Redesigning a minibinder for a SpoU-type methyltransferase

The starting design is an 82-residue minibinder that rests two helices against a tRNA/rRNA methyltransferase SpoU type domain-containing protein. All structures and binding outcomes here are computer predictions, not measurements.

Target: MQKEHSDHTPGKHHFPLCYLATDIRTPSNVGGLFRIADALGVEMIYLAGKSLLPPNSKIRKVSRSTEQRVPYQYVSDAVQVAQQLREKGYKIICLEITSGSIELNQAPVVMDDKVCLVLGSEKDGVAGDLLEIADSIVHIAMQGVNSSMNVTSACAIASYELLRKIAPKQPD

Starting design: GKSKEEQMADFKQEVKDSFIEEELAVMYIKEDMAETIAEGTDDAEAKLEEQGRDLVEAKKILIKNLQNLGEKYKDVIEYFAQ

The predicted pose of the binder on its target:
Amino acid sequence: MQKEHSDHTPGKHHFPLCYLATDIRTPSNVGGLFRIADALGVEMIYLAGKSLLPPNSKIRKVSRSTEQRVPYQYVSDAVQVAQQLREKGYKIICLEITSGSIELNQAPVVMDDKVCLVLGSEKDGVAGDLLEIADSIVHIAMQGVNSSMNVTSACAIASYELLRKIAPKQPD
Amino acid sequence: GKSKEEQMADFKQEVKDSFIEEELAVMYIKEDMAETIAEGTDDAEAKLEEQGRDLVEAKKILIKNLQNLGEKYKDVIEYFAQ
């Protein structure tokens, strides 16, 4: 997979939403993030820390080879990248349940905002130093007895809601 | 704007991250290969061949990343080389 910081292919639309995926260590979760990103027009995936990385045949199978199309970059310091994205005008939104988190549908983003969605490890969630620098921490309100959701499912729900808020309404 | 010194620091960090990326990818591929051998399923040989190609690809990705970084930071590199 070649890494590009410019357009991937002619004619494909990308929204100003990127993922900062921290310590995502299973092929199903990493591959799922790529598949979601391709499907929804996410512009970039930053893979941080101990995240599983392409090339990897397990990732390729789960993603249906979308890791070859979606731009990604490994970053050793997730906090630094989040801060650099903020300097470029991105709102840093962490997907995590905390005492200060708000429901996803209340995320303080509007049309034409740029968003970095921060995703945490399956075991430990989003690291505290990332939570401290976030512009907002959001959670998905759960109706069942199970209080946890797989990170890729949560990412898909969060991405859809965030894109609904930031993408222009098209009359077509 | 960033100063030339700040741009050089960014270049060095991206180079470092490129090497770390390759090292981690190789480590994970080798762990998968060890698991494939240990499981010993009927498709183990095919999996090992695919994983071997991933090792080669990881090196190609590193080389391509370094070439792209050299081009991205060409002016900064030339500034400090005179």

Binder helix 1 lies along target Y74, V75 and S76, crosses the loop holding target L53, and reaches target K58. Helix 2 covers target P55 and offers two acids, E50 and D54, to target R60. Each step makes replacements in the reference, the best design so far. Residues belong to the binder unless marked as the target's.

1. How does E21Q/I29Y/E35L affect predicted binding? Very negatively. Q21 adds target L53 to its contact with target Y74, and Y29 hydrogen-bonds to the target P55 backbone. But L35 gives up a salt bridge to target K58, and D32 loses its hydrogen bond to target N56. These polar losses may contribute, though no replacement is isolated.

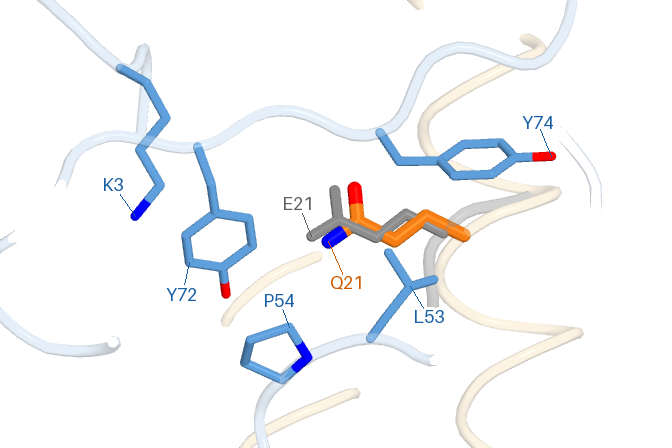
E21Q near target L53, Y72 and Y74, with the old side chain gray, the new one orange and target residues blue. These views use one predicted model apiece and draw its polar contacts as dashes; the discussion ignores those that don't recur across predictions.

2. Is E21M/D32E/D54E expected to bind worse than the reference? No, they are comparable. M21 reaches target Y72 as well as Y74. E32 keeps the bond to target N56, but both salt bridges to target K58 disappear. E54 trades its bridge to target R60 for more contact with target S57. Gains and losses may cancel, and the reference stays.

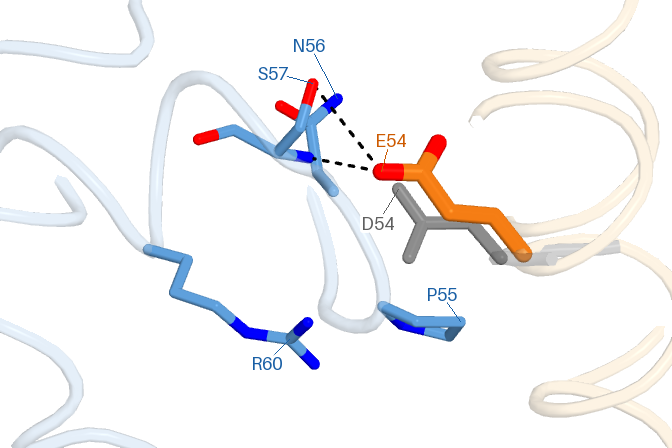
D54E beside target P55, N56, S57 and R60.

3. Is E14Q/D32N/E57L predicted to be the better binder? No, it is far worse, with no reliable placement on the target. In the reference, E14 grazes target Q73, D32 pairs with target K58 and E57 lies against target P55. Removing three negative charges may weaken attraction to this basic patch.

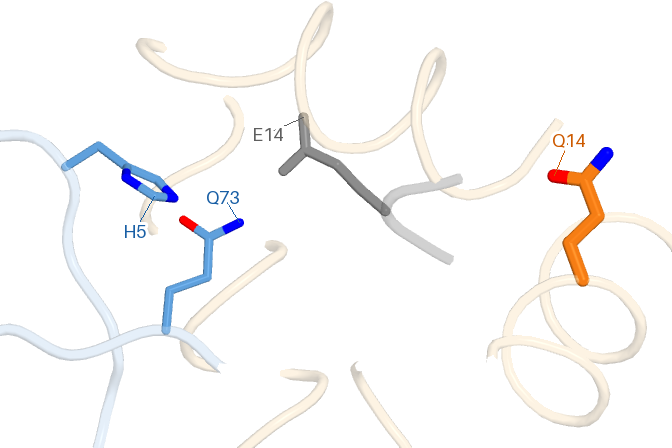
E14Q overlaid on the reference pose, near target H5 and Q73.

4. What does A58L do to predicted binding? It improves it. Leucine in helix 2 meets target P55 as alanine did, and A25 now rests against target L53. The larger hydrophobic side chain plausibly covers the proline ring better. This variant becomes the reference.

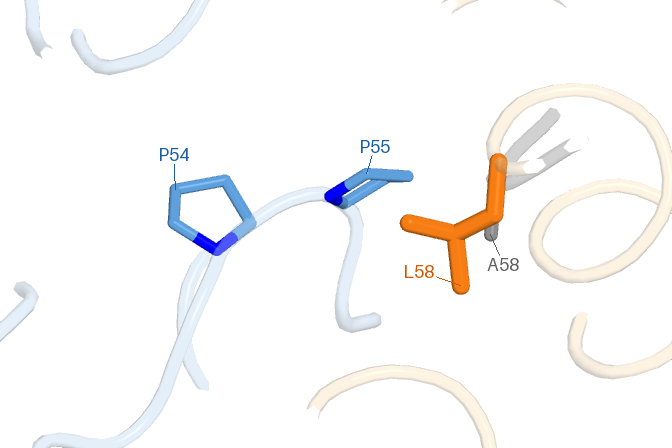
A58L beside target P54 and P55.

5. Does D10L/D17Y/L24W bind worse in the prediction? Yes, far worse, and its position is uncertain. D10 only brushed target Q80 and Q84, but D17 hydrogen-bonded to both the side chain and backbone of target S76, and L24 sat against target L53 and Y74. Bulky rings could disrupt either site.

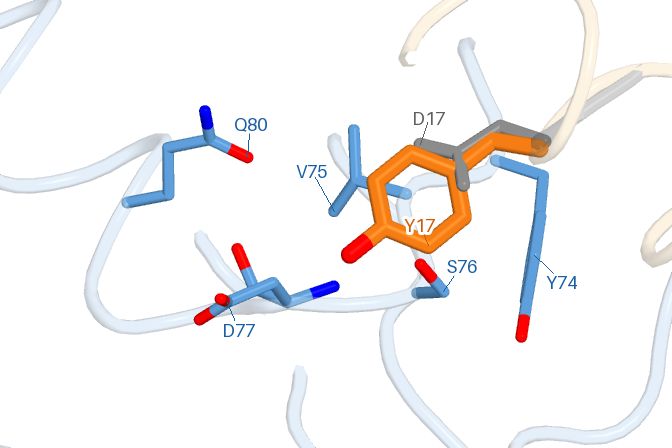
D17Y overlaid on the reference pose, near target Y74, V75 and S76.

6. Is D54H predicted to bind better? No, much worse, with no dependable binding arrangement. This lone replacement removes an aspartate that hydrogen-bonds to the target S57 backbone and pairs with target R60. Histidine lacks the negative charge and probably fits this polar spot poorly.

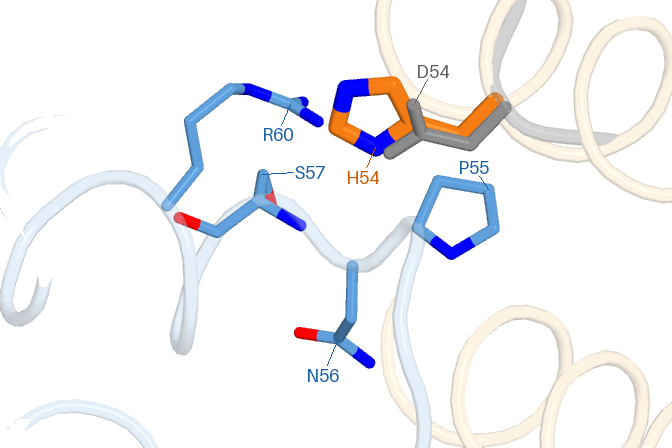
D54H overlaid on the reference pose, near target S57 and R60.

7. How is computed binding affected by K2L/E50R/D54I? It falls sharply, and the binder cannot be placed with confidence. K2, in the opening loop, hardly met the target. The other replacements remove both acids facing target R60 and put a positive charge nearby, a likelier source of trouble.

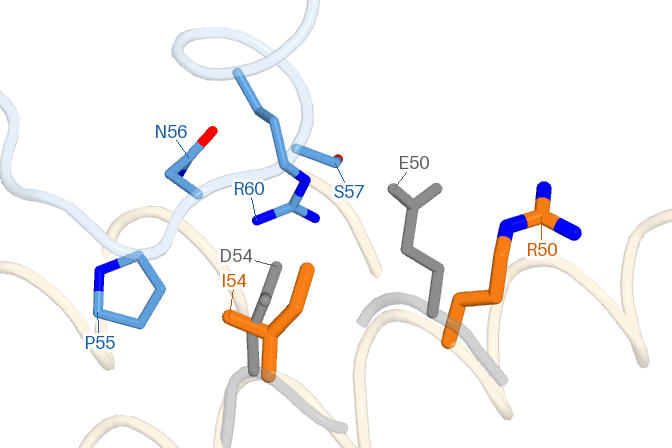
E50R and D54I overlaid on the reference pose, near target S57 and R60.

8. Is S3T/E21H/L58A a weaker predicted binder than the reference? No, it is better. Position 3 makes no lasting contact before or after, and A58 still touches target P55. Where E21 met only target Y74, H21 nestles among target L53, Y72 and Y74 and hydrogen-bonds to the target P54 backbone. A ring that both packs and bonds suits this site and may explain the gain, although it is not tested alone. This becomes the reference, with alanine restored at 58.

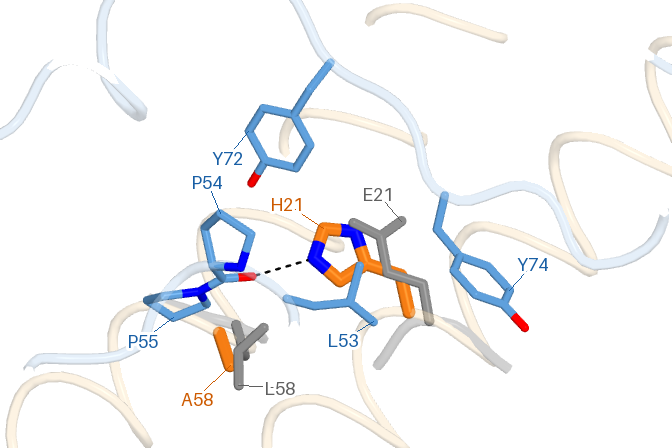
E21H and L58A with target L53, P54, P55, Y72 and Y74.

9. Is D17P/Y28F/I61P expected to be the better binder? No, far worse, with no trustworthy pose. P17 cannot repeat the bonds to target S76, F28 lacks the hydroxyl that reached the target K50 backbone, and P61 replaces a contact with target P55. Prolines may also distort both helices.

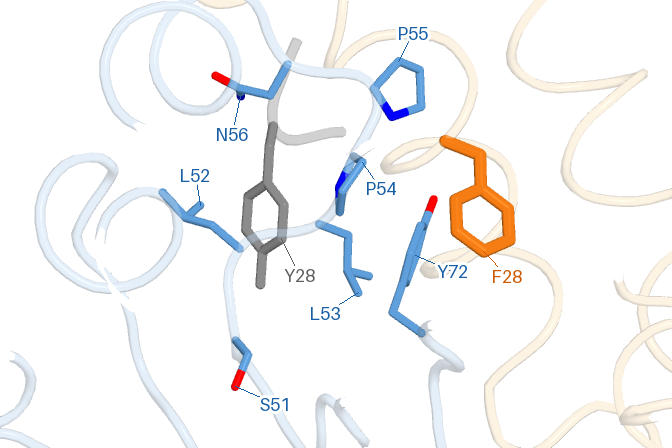
Y28F overlaid on the reference pose, near target S51, L52 and L53.

10. What happens to predicted binding with D10N/A25S/D54T? It drops steeply, and the binder shifts position. None of the new residues holds a stable contact. The bond from D10 to target Q84 is gone, as are the bridges from E50 and D54 to target R60, suggesting that helix 2 loses its anchor.

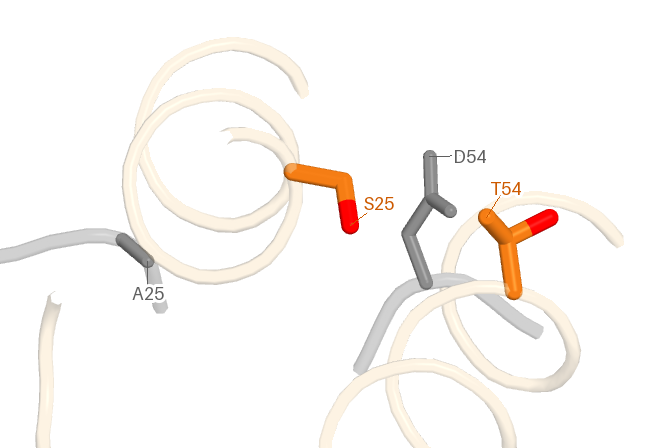
D54T and A25S, with the reference overlaid on the variant's pose and no target residue near enough to draw.

11. Is L24Y computed to bind worse? No, about the same. Tyrosine lies against target L53 and Y74 just as leucine does, so this helix 1 site appears to accept either an aliphatic or an aromatic side chain. The reference keeps leucine.

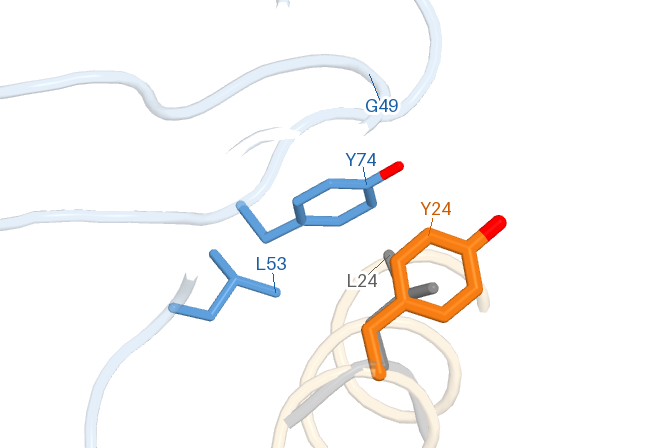
L24Y beside target G49, L53 and Y74.

12. Does K2P/A25L/E57L come out as the better predicted binder? No, it is worse. P2 makes no steady contact, and L57 keeps the contact with target P55. L25 presses on target L53, P54 and P55, which alanine only skimmed, while H21 loses target Y72 and its bond to target P54. The leucine may be crowding the histidine.

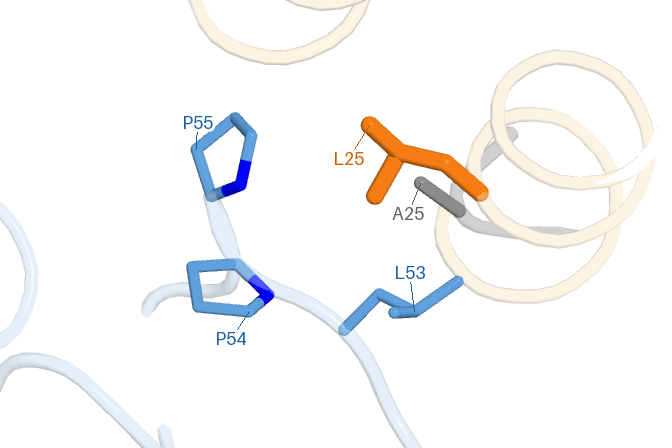
A25L beside target L53, P54 and P55.

13. How does D54R change modelled binding? It is much poorer, with no credible docking position. Arginine puts a long, positive side chain where aspartate paired with target R60, so repulsion and bulk are both plausible causes.

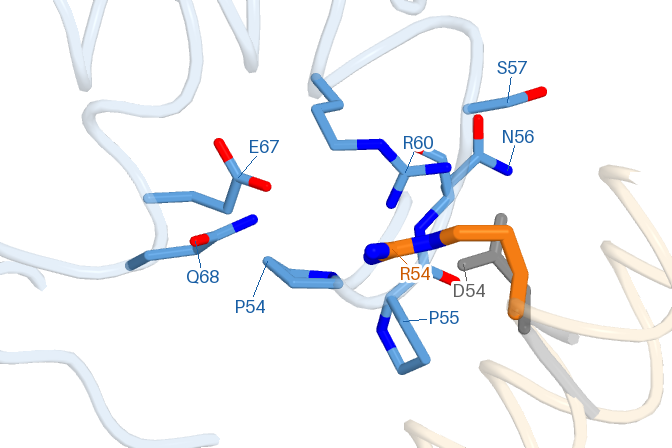
D54R overlaid on the reference pose, near target P55, S57 and R60.

14. Is A25G predicted to bind worse than the reference? Yes, far worse. Alanine lightly touches target L53, P54 and P55, whereas glycine grazes only target L53, and the distant bond from D10 to target Q84 is lost. These small changes hardly explain so large a fall. Glycine may destabilize helix 1.

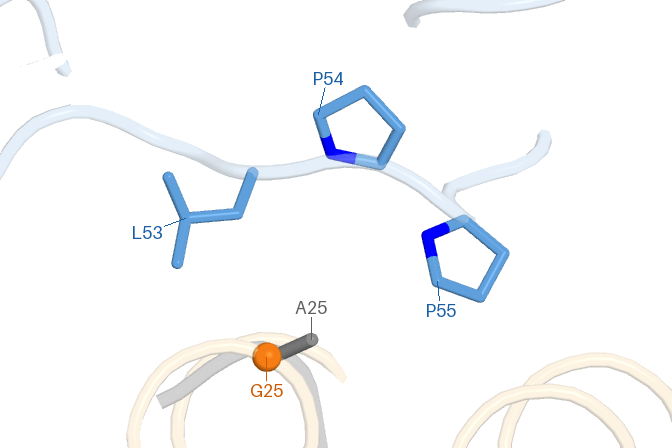
A25G beside target L53, P54 and P55.

15. Is D54V expected to bind better? No, worse. Valine still touches target P55 but cannot bond to target S57 or pair with target R60. E50 also loses its bridge, while E57 forms one to target R60, perhaps making the penalty milder than with histidine or arginine.

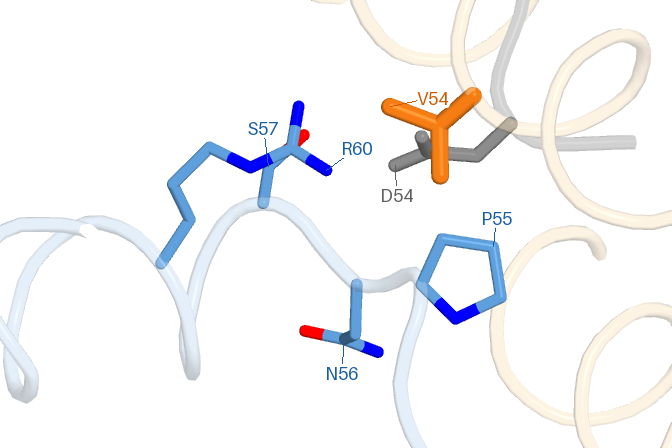
D54V beside target P55, N56, S57 and R60.

16. What is the predicted effect of E14D/H21T/E50Q on binding? A large loss. The shorter D14 drops the hydrogen bond to target Q73, T21 retains only target Y74, and neutral Q50 gives up the bridge to target R60. Both helices lose contacts, so no single cause stands out.

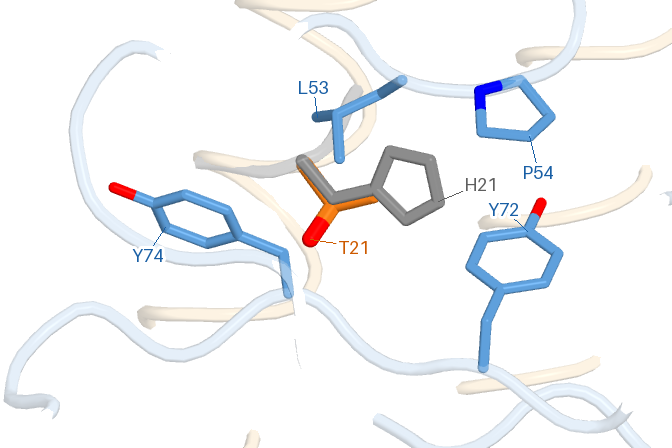
H21T beside target L53, P54, Y72 and Y74.

17. Is E14P/L24M/D54G a poorer binder in the prediction? Yes, by far, and its placement is unreliable. P14 removes the side chain that bonded to target Q73, M24 changes the packing against target L53 and Y74, and G54 removes a partner of target R60. Proline and glycine may also weaken the helices.

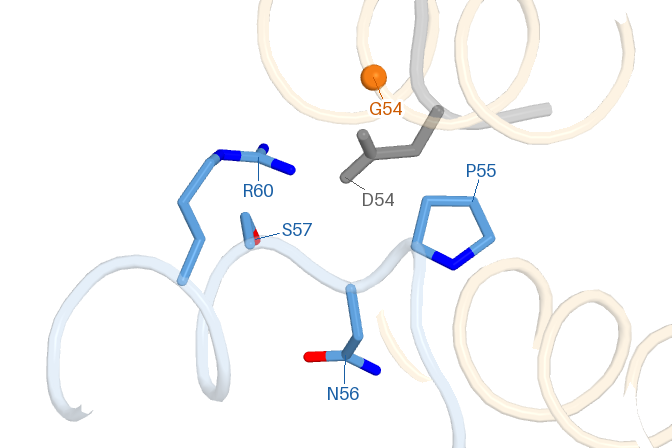
D54G overlaid on the reference pose, near target S57 and R60.

The best design overall comes from step 8 and differs from the start by S3T/E21H. It is predicted to bind far better than the starting design, with a confidently modelled interface.

Final design: GKTKEEQMADFKQEVKDSFIHEELAVMYIKEDMAETIAEGTDDAEAKLEEQGRDLVEAKKILIKNLQNLGEKYKDVIEYFAQ

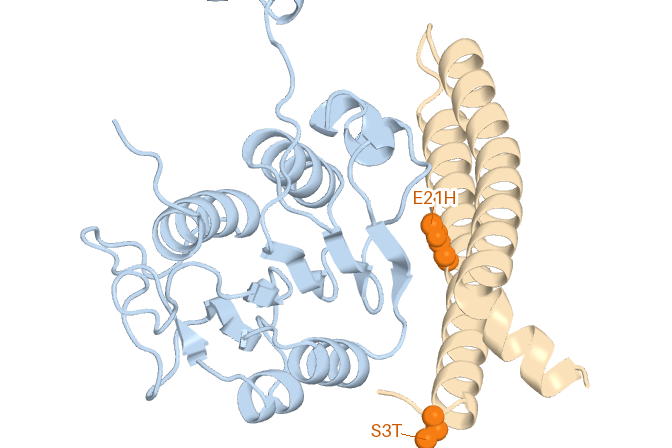
The final complex, with the target pale blue, the binder pale orange and side chains that differ from the start as orange spheres.

On helix 1, the predictions favor histidine at 21, packed among target L53, Y72 and Y74 and bonded to the target P54 backbone. Position 24 takes leucine or tyrosine, and 25 does best as alanine. The best design also keeps hydrogen bonds from D17 to target S76 and from Y28 to the target K50 backbone, with D32 and E35 facing target K58, though none of these is tested alone.

On helix 2, the predictions favor an acid at 54, facing target S57 and R60. Aspartate is the best supported, and glutamate is tolerated in one combination. E50 shares target R60, while E57, I61 and a hydrophobic residue at 58 cover target P55. The predictions argue against neutral or positive residues at 54, against stripping acids from around the target's basic side chains, and against glycine or proline within the contacting helices.